User: The target is an HTH marR-type domain-containing protein from Sphingomonas.

Target sequence: MTDEKRQAQDDRDRVIGVRNLIIEVFAANGNLIETGNRLTQPLGITSALWQVLGALGFAEEPLSVPQIARRMGLTRQSVQRNVDLLVERGLVTREPNPRHRRSALMSLTADGRKTLERVDNRHHPLSARIAAAIGDERVADALHVLRQLNAILEETSASADE

Starting minibinder sequence: SMTEEEKQSERFKKILLKNARHFIEQNEGDKELLRSFVKGFRSFLSDEDLEEVFKEAVKEYEEAQQ

Predicted structure:
């Protein structure tokens, strides 16, 4: 096998490896949403509602719909629908946005925070089982890899816009 | 028996269908957005497989609304 043929084969192997990684990201996304819905169903909370509650629970200040959407990688339309449901259920409240008259700020009510704690408690045994099976070091490595992937993709999108 | 390439295509078709189901639900049944989402995977699946994924996700969403 010539050096050129060996290099071409190595390049194919590298591309296939990245493609397989991307496939597994999509597989994991589908499985996480399905599992989240199953874990939260007894509380009447979907994975989508949980993501909104979590974004507000983790934030140190109230958030607008565009801010929630950006943080969670969700569409503004989906976030608006889920916020409306959470407000109707008394889990989220709207406040005036002094900096942007057209954008309300959302925060958790006391009941919203209690509901988030109940949902998080239902997920905790699964998280512990995942950590035990995979190992903390491999989890941290995977997180690093996914952050690098996202940074590359964001950089590529910014360059294409120029 | 199926080749490795055929096994990978069948696996990805199932993966994409699961994601398509979540996508159409999250976007309130918007079929045009779903079609654009599914078309993004033309390098992974044939046009026939992509159309099957689209149709099945729409069918399941509409049945769930009844």
């Amino acid at each position: 096998m010539t050096d050129e043929k060996r290099q071409a084969q190595d390049d194919r192997d590298r591309v296939i490896g990245v493609r397989n990684l991307i496939i597994e990201v999509f597989a994991a996304n589908g499985n996480l949403i399905e599992t989240g819905n199953r874990l939260t169903q007894p509380l009447g909370i979907t994975s989508a509602l949980w993501q909104v509650l979590g974004a507000l629970g983790f934030a140190e200040e109230p958030l607008s719909v565009p801010q929630i959407a950006r943080r969670m990688g969700l569409t503004r339309q989906s976030v608006q629908r889920n916020v409306d449901l959470l407000v109707e259920r008394g889990l989220v409240t709207r406040e005036p946005n002094p900096r942007h008259r057209r954008s309300a700020l959302m925060s958790l009510t006391a009941d919203g925070r209690k509901t988030l704690e109940r949902v998080d408690n239902r997920h905790h045994p699964l998280s512990a089982r995942i950590a035990a099976a995979i190992g903390d070091e491999r989890v941290a490595d995977a997180l690093h890899v996914l952050r690098q992937l996202n940074a590359i993709l964001e950089e590529t999108s910014a360059s294409a816009d120029e | 028996s199926m080749t490795e390439e055929e096994k990978q295509s069948e696996r990805f078709k199932k993966i994409l269908l699961k994601n398509a189901r979540h996508f159409i639900e999250q976007n309130e049944g918007d079929k045009e957005l779903l079609r654009s989402f599914v078309k993004g995977f033309r390098s992974f699946l044939s046009d026939e497989d992509l159309e099957e994924v689209f149709k099945e996700a729409v069918k399941e969403y509409e049945e769930a609304q009844q």

All structures and outcomes here are computed, with no experiment behind them. What does N19I do to the binder?

Reply: N19I is expected to hurt. It replaces a polar amide in the binder's first helix with a branched hydrocarbon. Neither version has a reliable modelled placement on the target, so contacts cannot explain the drop. The starting design stays as the template that further changes build on.

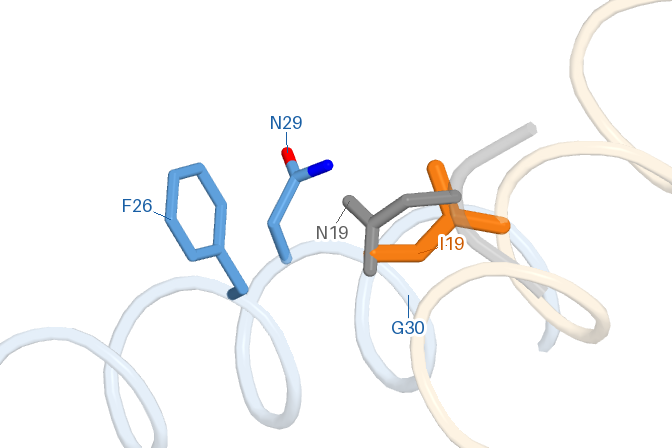
Binder change N19I near target F26, N29 and G30, with the old side chain gray, the new one orange and target residues blue. Throughout, dashed lines are the polar contacts of just the one model drawn; the description keeps to bonds found in a majority of the models.

User: What about N19W?

Reply: This mutant ranks lower. A large aromatic ring at the same spot leaves the binding mode just as uncertain, and it is not kept.

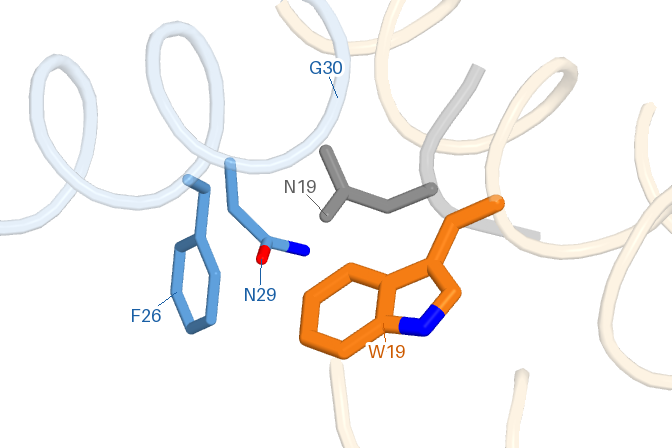
N19W with target F26, N29 and G30.

User: And S9A+E25A+F44W?

Reply: The set is predicted to be harmless, though no improvement. Alanines in the first helix and a bigger ring in the second still yield no trustworthy complex, so the template stands.

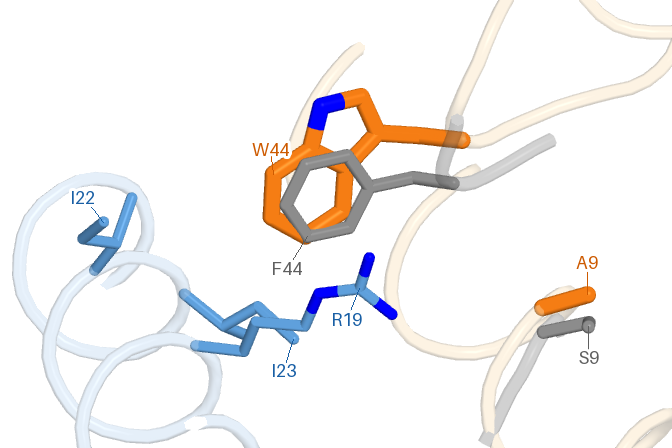
F44W and S9A with target R19, I22 and I23.

User: How does E25V+E28R+F44E fare?

Reply: It is predicted to diminish binding. It removes an acid from the first helix, reverses a charge in the following loop and swaps a ring for an acid in the second helix. With placement still unresolved, the cause is unclear.

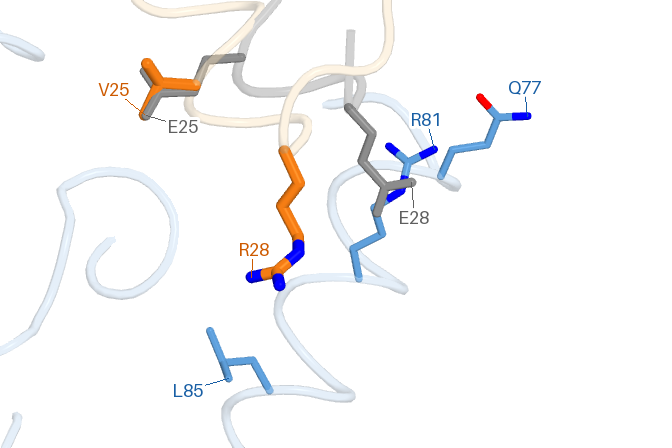
E28R and E25V with target Q77, R81 and L85.

User: What happens with H22F+Q26D+F41N?

Reply: This mutant ranks far higher and becomes the template, now with a defined position on the target. In the first helix, binder F22 rests against target I33 and E34, while binder D26 hydrogen-bonds to target S78 and N82. Binder N41, in the second helix, only grazes target F26. A nonpolar ring suits an isoleucine neighbor and a carboxylate suits those hydrogen-bond donors, but the changes arrive together and none can be credited alone.

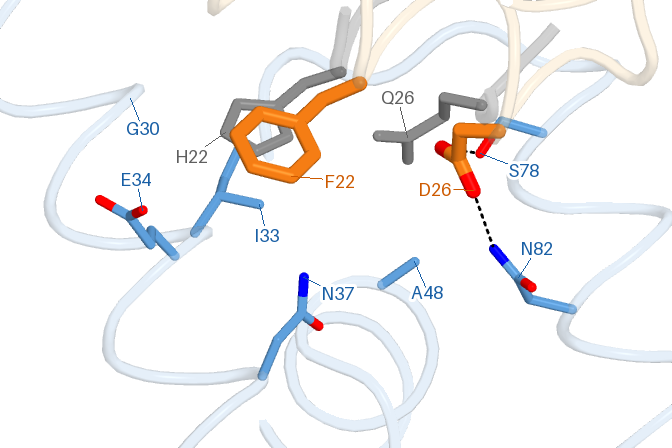
H22F and Q26D with target G30, I33, E34, N37, A48, S78 and N82.

User: Next, E28Y+K55Q?

Reply: The pair is expected to help, and both changes enter the template. In the binder's loop, E28 lies against target R81 and forms a salt bridge with it. Y28 gives up the charge pairing but keeps the packing and adds a hydrogen bond to target N82. Binder D26 trades its earlier hydrogen bonds for one from its backbone to target S78, and binder L16 and N19 settle against target F26. Position 55, in the third helix, has no lasting contact either way, so tyrosine is the likelier contributor.

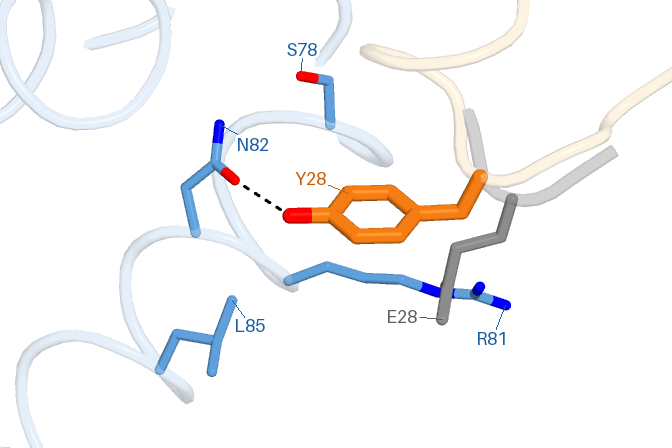
E28Y with target S78, R81, N82 and L85.

User: What does F22H+Y28E do?

Reply: It is expected to be a much weaker binder. H22 still meets target I33 but leaves E34, and E28 regains the salt bridge to target R81 while losing the bond to N82. Binder L16 and N19 come away from target F26, and binder D26 loses its backbone bond to target S78. The salt bridge apparently cannot compensate, so both aromatics stay.

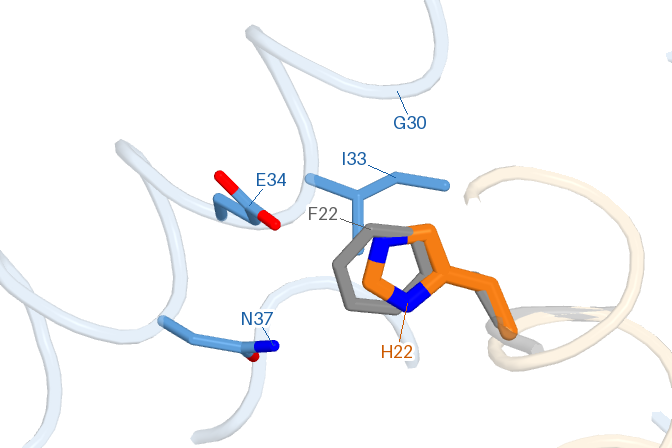
F22H with target G30, I33, E34 and N37.

User: And K14P?

Reply: K14P is predicted to boost binding greatly and joins the template. Neither residue at this first-helix position holds a contact with the target. The gains appear nearer the binder's N-terminus, where E4 meets target I16 and Q8 hydrogen-bonds to target R19 and the backbone of I16. Proline usually bends or disrupts a helix, so it may redirect this segment toward the target, though that is only an inference.

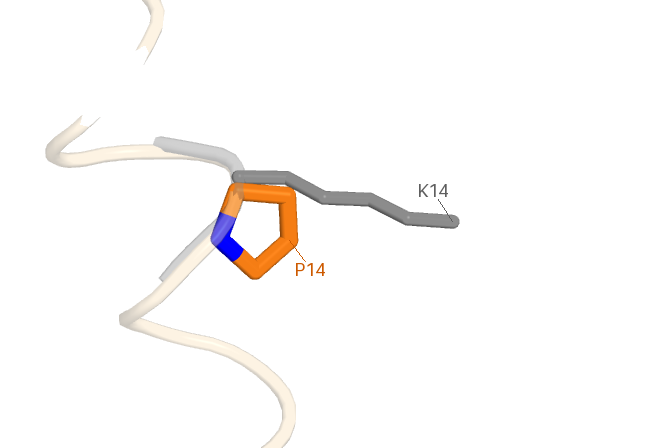
K14P, with no target residue near enough to be drawn.

User: How about E5Q+L16V+Y28F?

Reply: That combination ranks lower and is dropped. Binder position 5 only brushes target R19 in either form. The shorter V16 loses leucine's contact with target F26. F28 lies against target R81 and L85 but has no hydroxyl, and the bond to N82 disappears. Either loss could account for the result.

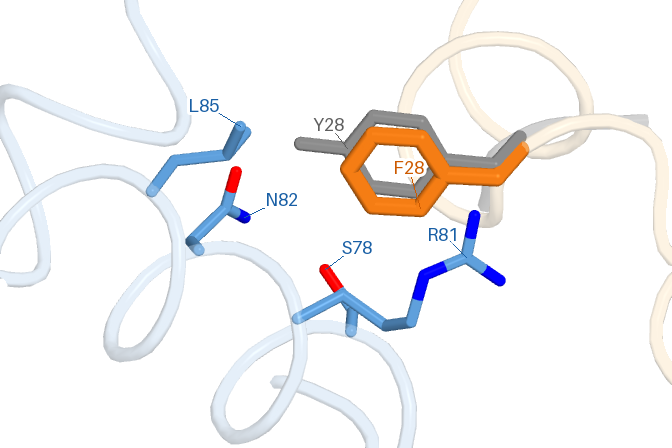
Y28F with target S78, R81, N82 and L85.

User: What is the prediction for K18S+F44W?

Reply: It is predicted to be very harmful. In the template, binder K18 hydrogen-bonds to target N31 and forms a salt bridge with E34, while binder F44 nestles against target R19, I22 and I23. The mutant has no dependable placement at all. Serine may be too short or tryptophan too bulky, and this pair cannot tell which.

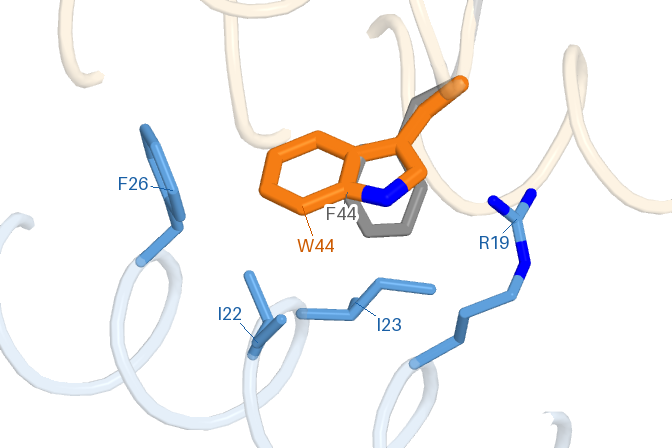
F44W, overlaid on the template's pose, with target R19, I22, I23 and F26.

User: And K18H alone?

Reply: It ranks about level, so the template keeps lysine. H18 gives up the links to target N31 and E34 and sits against G30, while binder L33 gains contact with target Q77. The salt bridge therefore looks dispensable, at least when other packing takes its place.

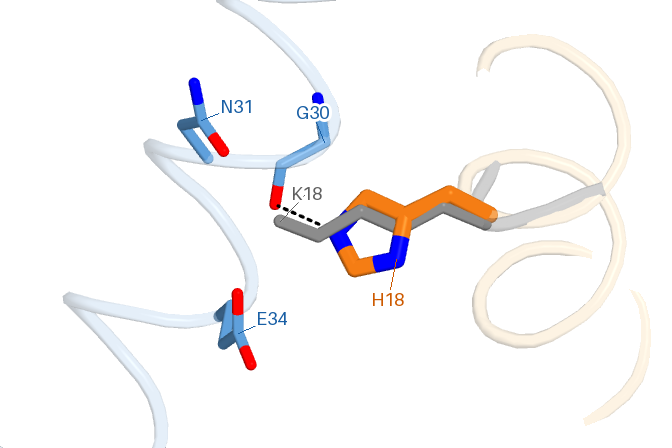
K18H with target G30, N31 and E34.

User: What comes of E5D+Q8K+L33K?

Reply: These changes are expected to hurt badly, and the complex is no longer well defined. In the template, binder Q8 hydrogen-bonds to target R19, N20 and the backbone of I16, and also lies along R19 and I23. Lysine cannot accept hydrogen bonds as an amide does, and would bring positive charge near that arginine. Binder L33 normally touches target T75, whereas binder E5 hardly reaches R19. Q8K is a plausible culprit, but it is not isolated.

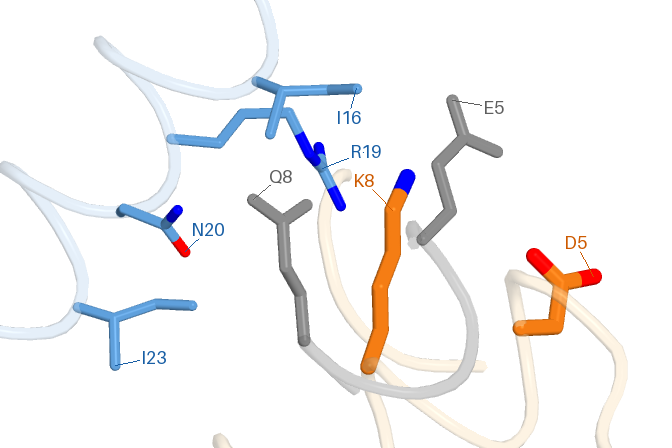
Q8K and E5D, overlaid on the template's pose, with target I16, R19, N20 and I23.

User: What about E5Q+N27S+N41V?

Reply: This one is expected to be a weaker binder. Binder N27, at the end of the first helix, hydrogen-bonds to target T75, whereas the shorter serine merely skims target Q77 and S78. Binder V41 touches target F26 as N41 does, and Q5 remains marginal. The missing hydrogen bond is the most visible difference and may explain the drop.

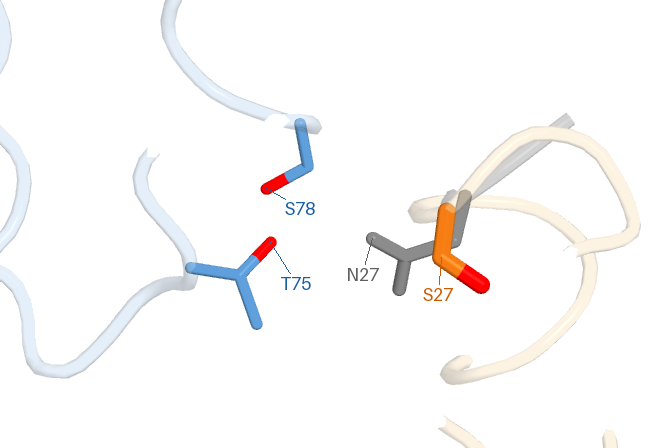
N27S with target T75 and S78.

User: How does F22H+N41F compare with the template?

Reply: It ranks lower. H22 keeps contact with target I33 and E34 and adds packing and a hydrogen bond at the backbone of G30. F41 still meets target F26, and binder D30 gains a salt bridge to target R81. However, binder L16 and F37 both lose target F26. The nonpolar contacts around that ring seem to matter more than the new polar ones.

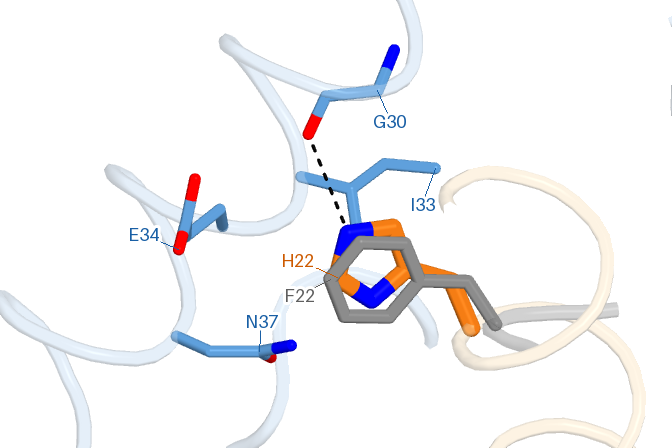
F22H with target G30, I33, E34 and N37.

User: And R11E+F12Y+Y28W?

Reply: The trio is predicted to diminish binding sharply. Binder R11 forms a salt bridge with target E24, whereas E11 touches target I23 and puts like charges close together. Y12 preserves the contacts with target I23 and F26. W28 stays on target R81 but loses the bond to N82. Binder L16 and N19 also slip off target F26, and binder Q8 stops packing against target R19. Repulsion probably contributes, though the other changes may share the blame.

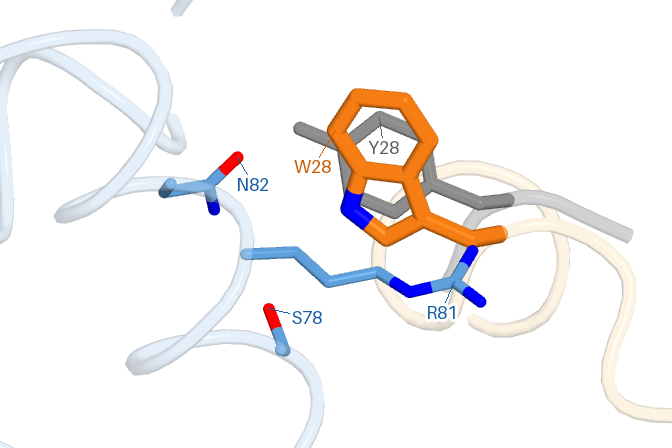
Y28W with target S78, R81 and N82.

User: What does N19R+F22V give?

Reply: It ranks far lower, with no reliable binding mode. In the template, binder N19 lies against target F26 and hydrogen-bonds to that residue's backbone and to N29. A long, charged arginine may not fit where this compact amide does. Valine, meanwhile, offers less surface than binder F22 for covering target I33 and E34. The two effects cannot be separated.

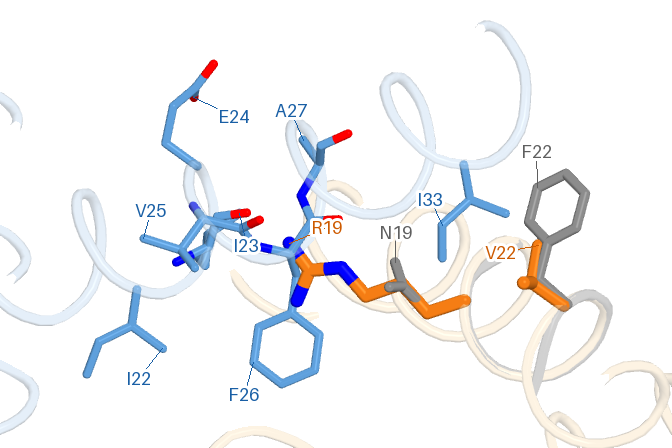
N19R and F22V, overlaid on the template's pose, with target I22, I23, E24, V25, F26, A27 and I33.

User: How about L16A+N27R+L33E?

Reply: It is expected to hurt severely. A16 no longer reaches target F26. R27 loses the hydrogen bond to target T75, instead lying against S78 and bonding to R81 through its own backbone. E33 leaves target T75 and only brushes Q77 and R81. Binder N19 and F37 lose target F26 too, and binder Q8 packs less against target R19, so the damage seems to spread across the interface.

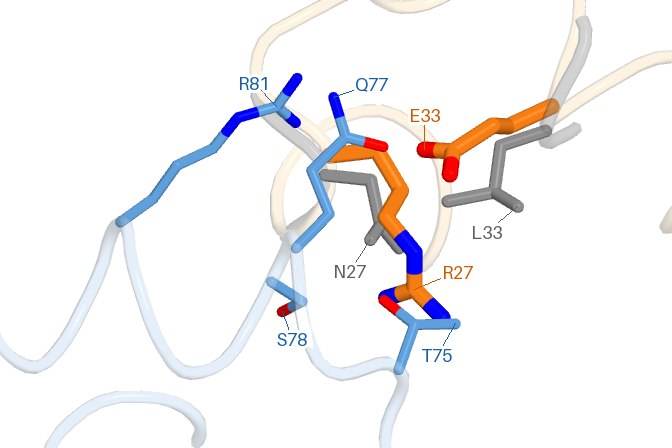
N27R and L33E with target T75, Q77, S78 and R81.

User: And F44N?

Reply: F44N is predicted to be harmful and is not kept. Asparagine trades the ring's packing against target R19, I22 and I23 for a hydrogen bond to R19. Binder F22 gains contact with target G30, but binder S43 loses its backbone bond to target R19 and binder D26 leaves target A48. This lone change suggests that a small polar group cannot replace nonpolar coverage of the isoleucines.

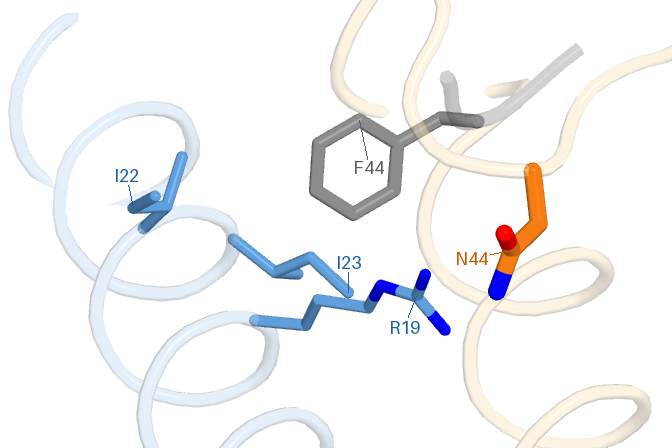
F44N with target R19, I22 and I23.

User: Which design is best overall, and what does this target want?

Reply: The best carries K14P+H22F+Q26D+E28Y+F41N+K55Q. It ranks far above the start and has a confidently predicted interface.

Final sequence: SMTEEEKQSERFKPILLKNARFFIEDNYGDKELLRSFVKGNRSFLSDEDLEEVFQEAVKEYEEAQQ

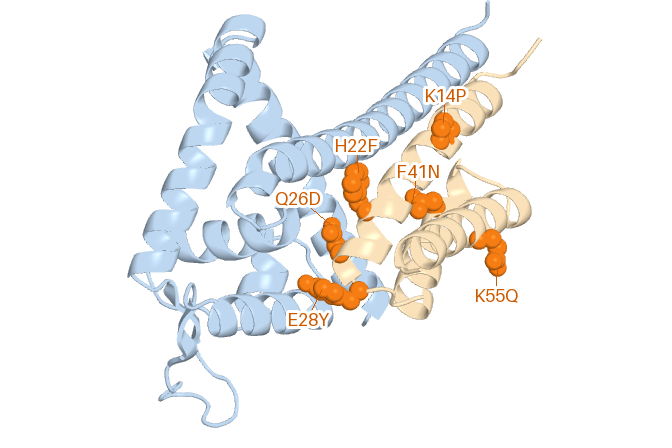
The whole final complex, with the target pale blue, the binder pale orange and side chains that differ from the start as orange spheres.

The predictions favor nonpolar coverage along the target helix bearing I22, I23, F26 and I33. Binder F12, I15, L16 and F37 gather around target F26, joined by N19 and N41. Phenylalanine at binder position 44 covers target I22 and I23, and another at 22 covers target I33 and E34.

Around that core, they favor well-matched polar groups: binder Q8 by target R19 and N20, binder R11 opposite target E24, binder N19 by target N29, and binder N27 by target T75. Binder Y28 combines a ring against target R81 with a hydrogen bond to N82. Binder position 18 accepts lysine or histidine, and proline at 14 appears to help indirectly.

The predictions disfavor a small polar residue at binder position 44. With less certainty, because those changes come in groups, they also disfavor shortening L16, replacing F22 or Y28, putting an acid at 11, and placing charges at 8, 19, 27 or 33. New salt bridges or hydrogen bonds do not appear to make up for lost packing around target F26.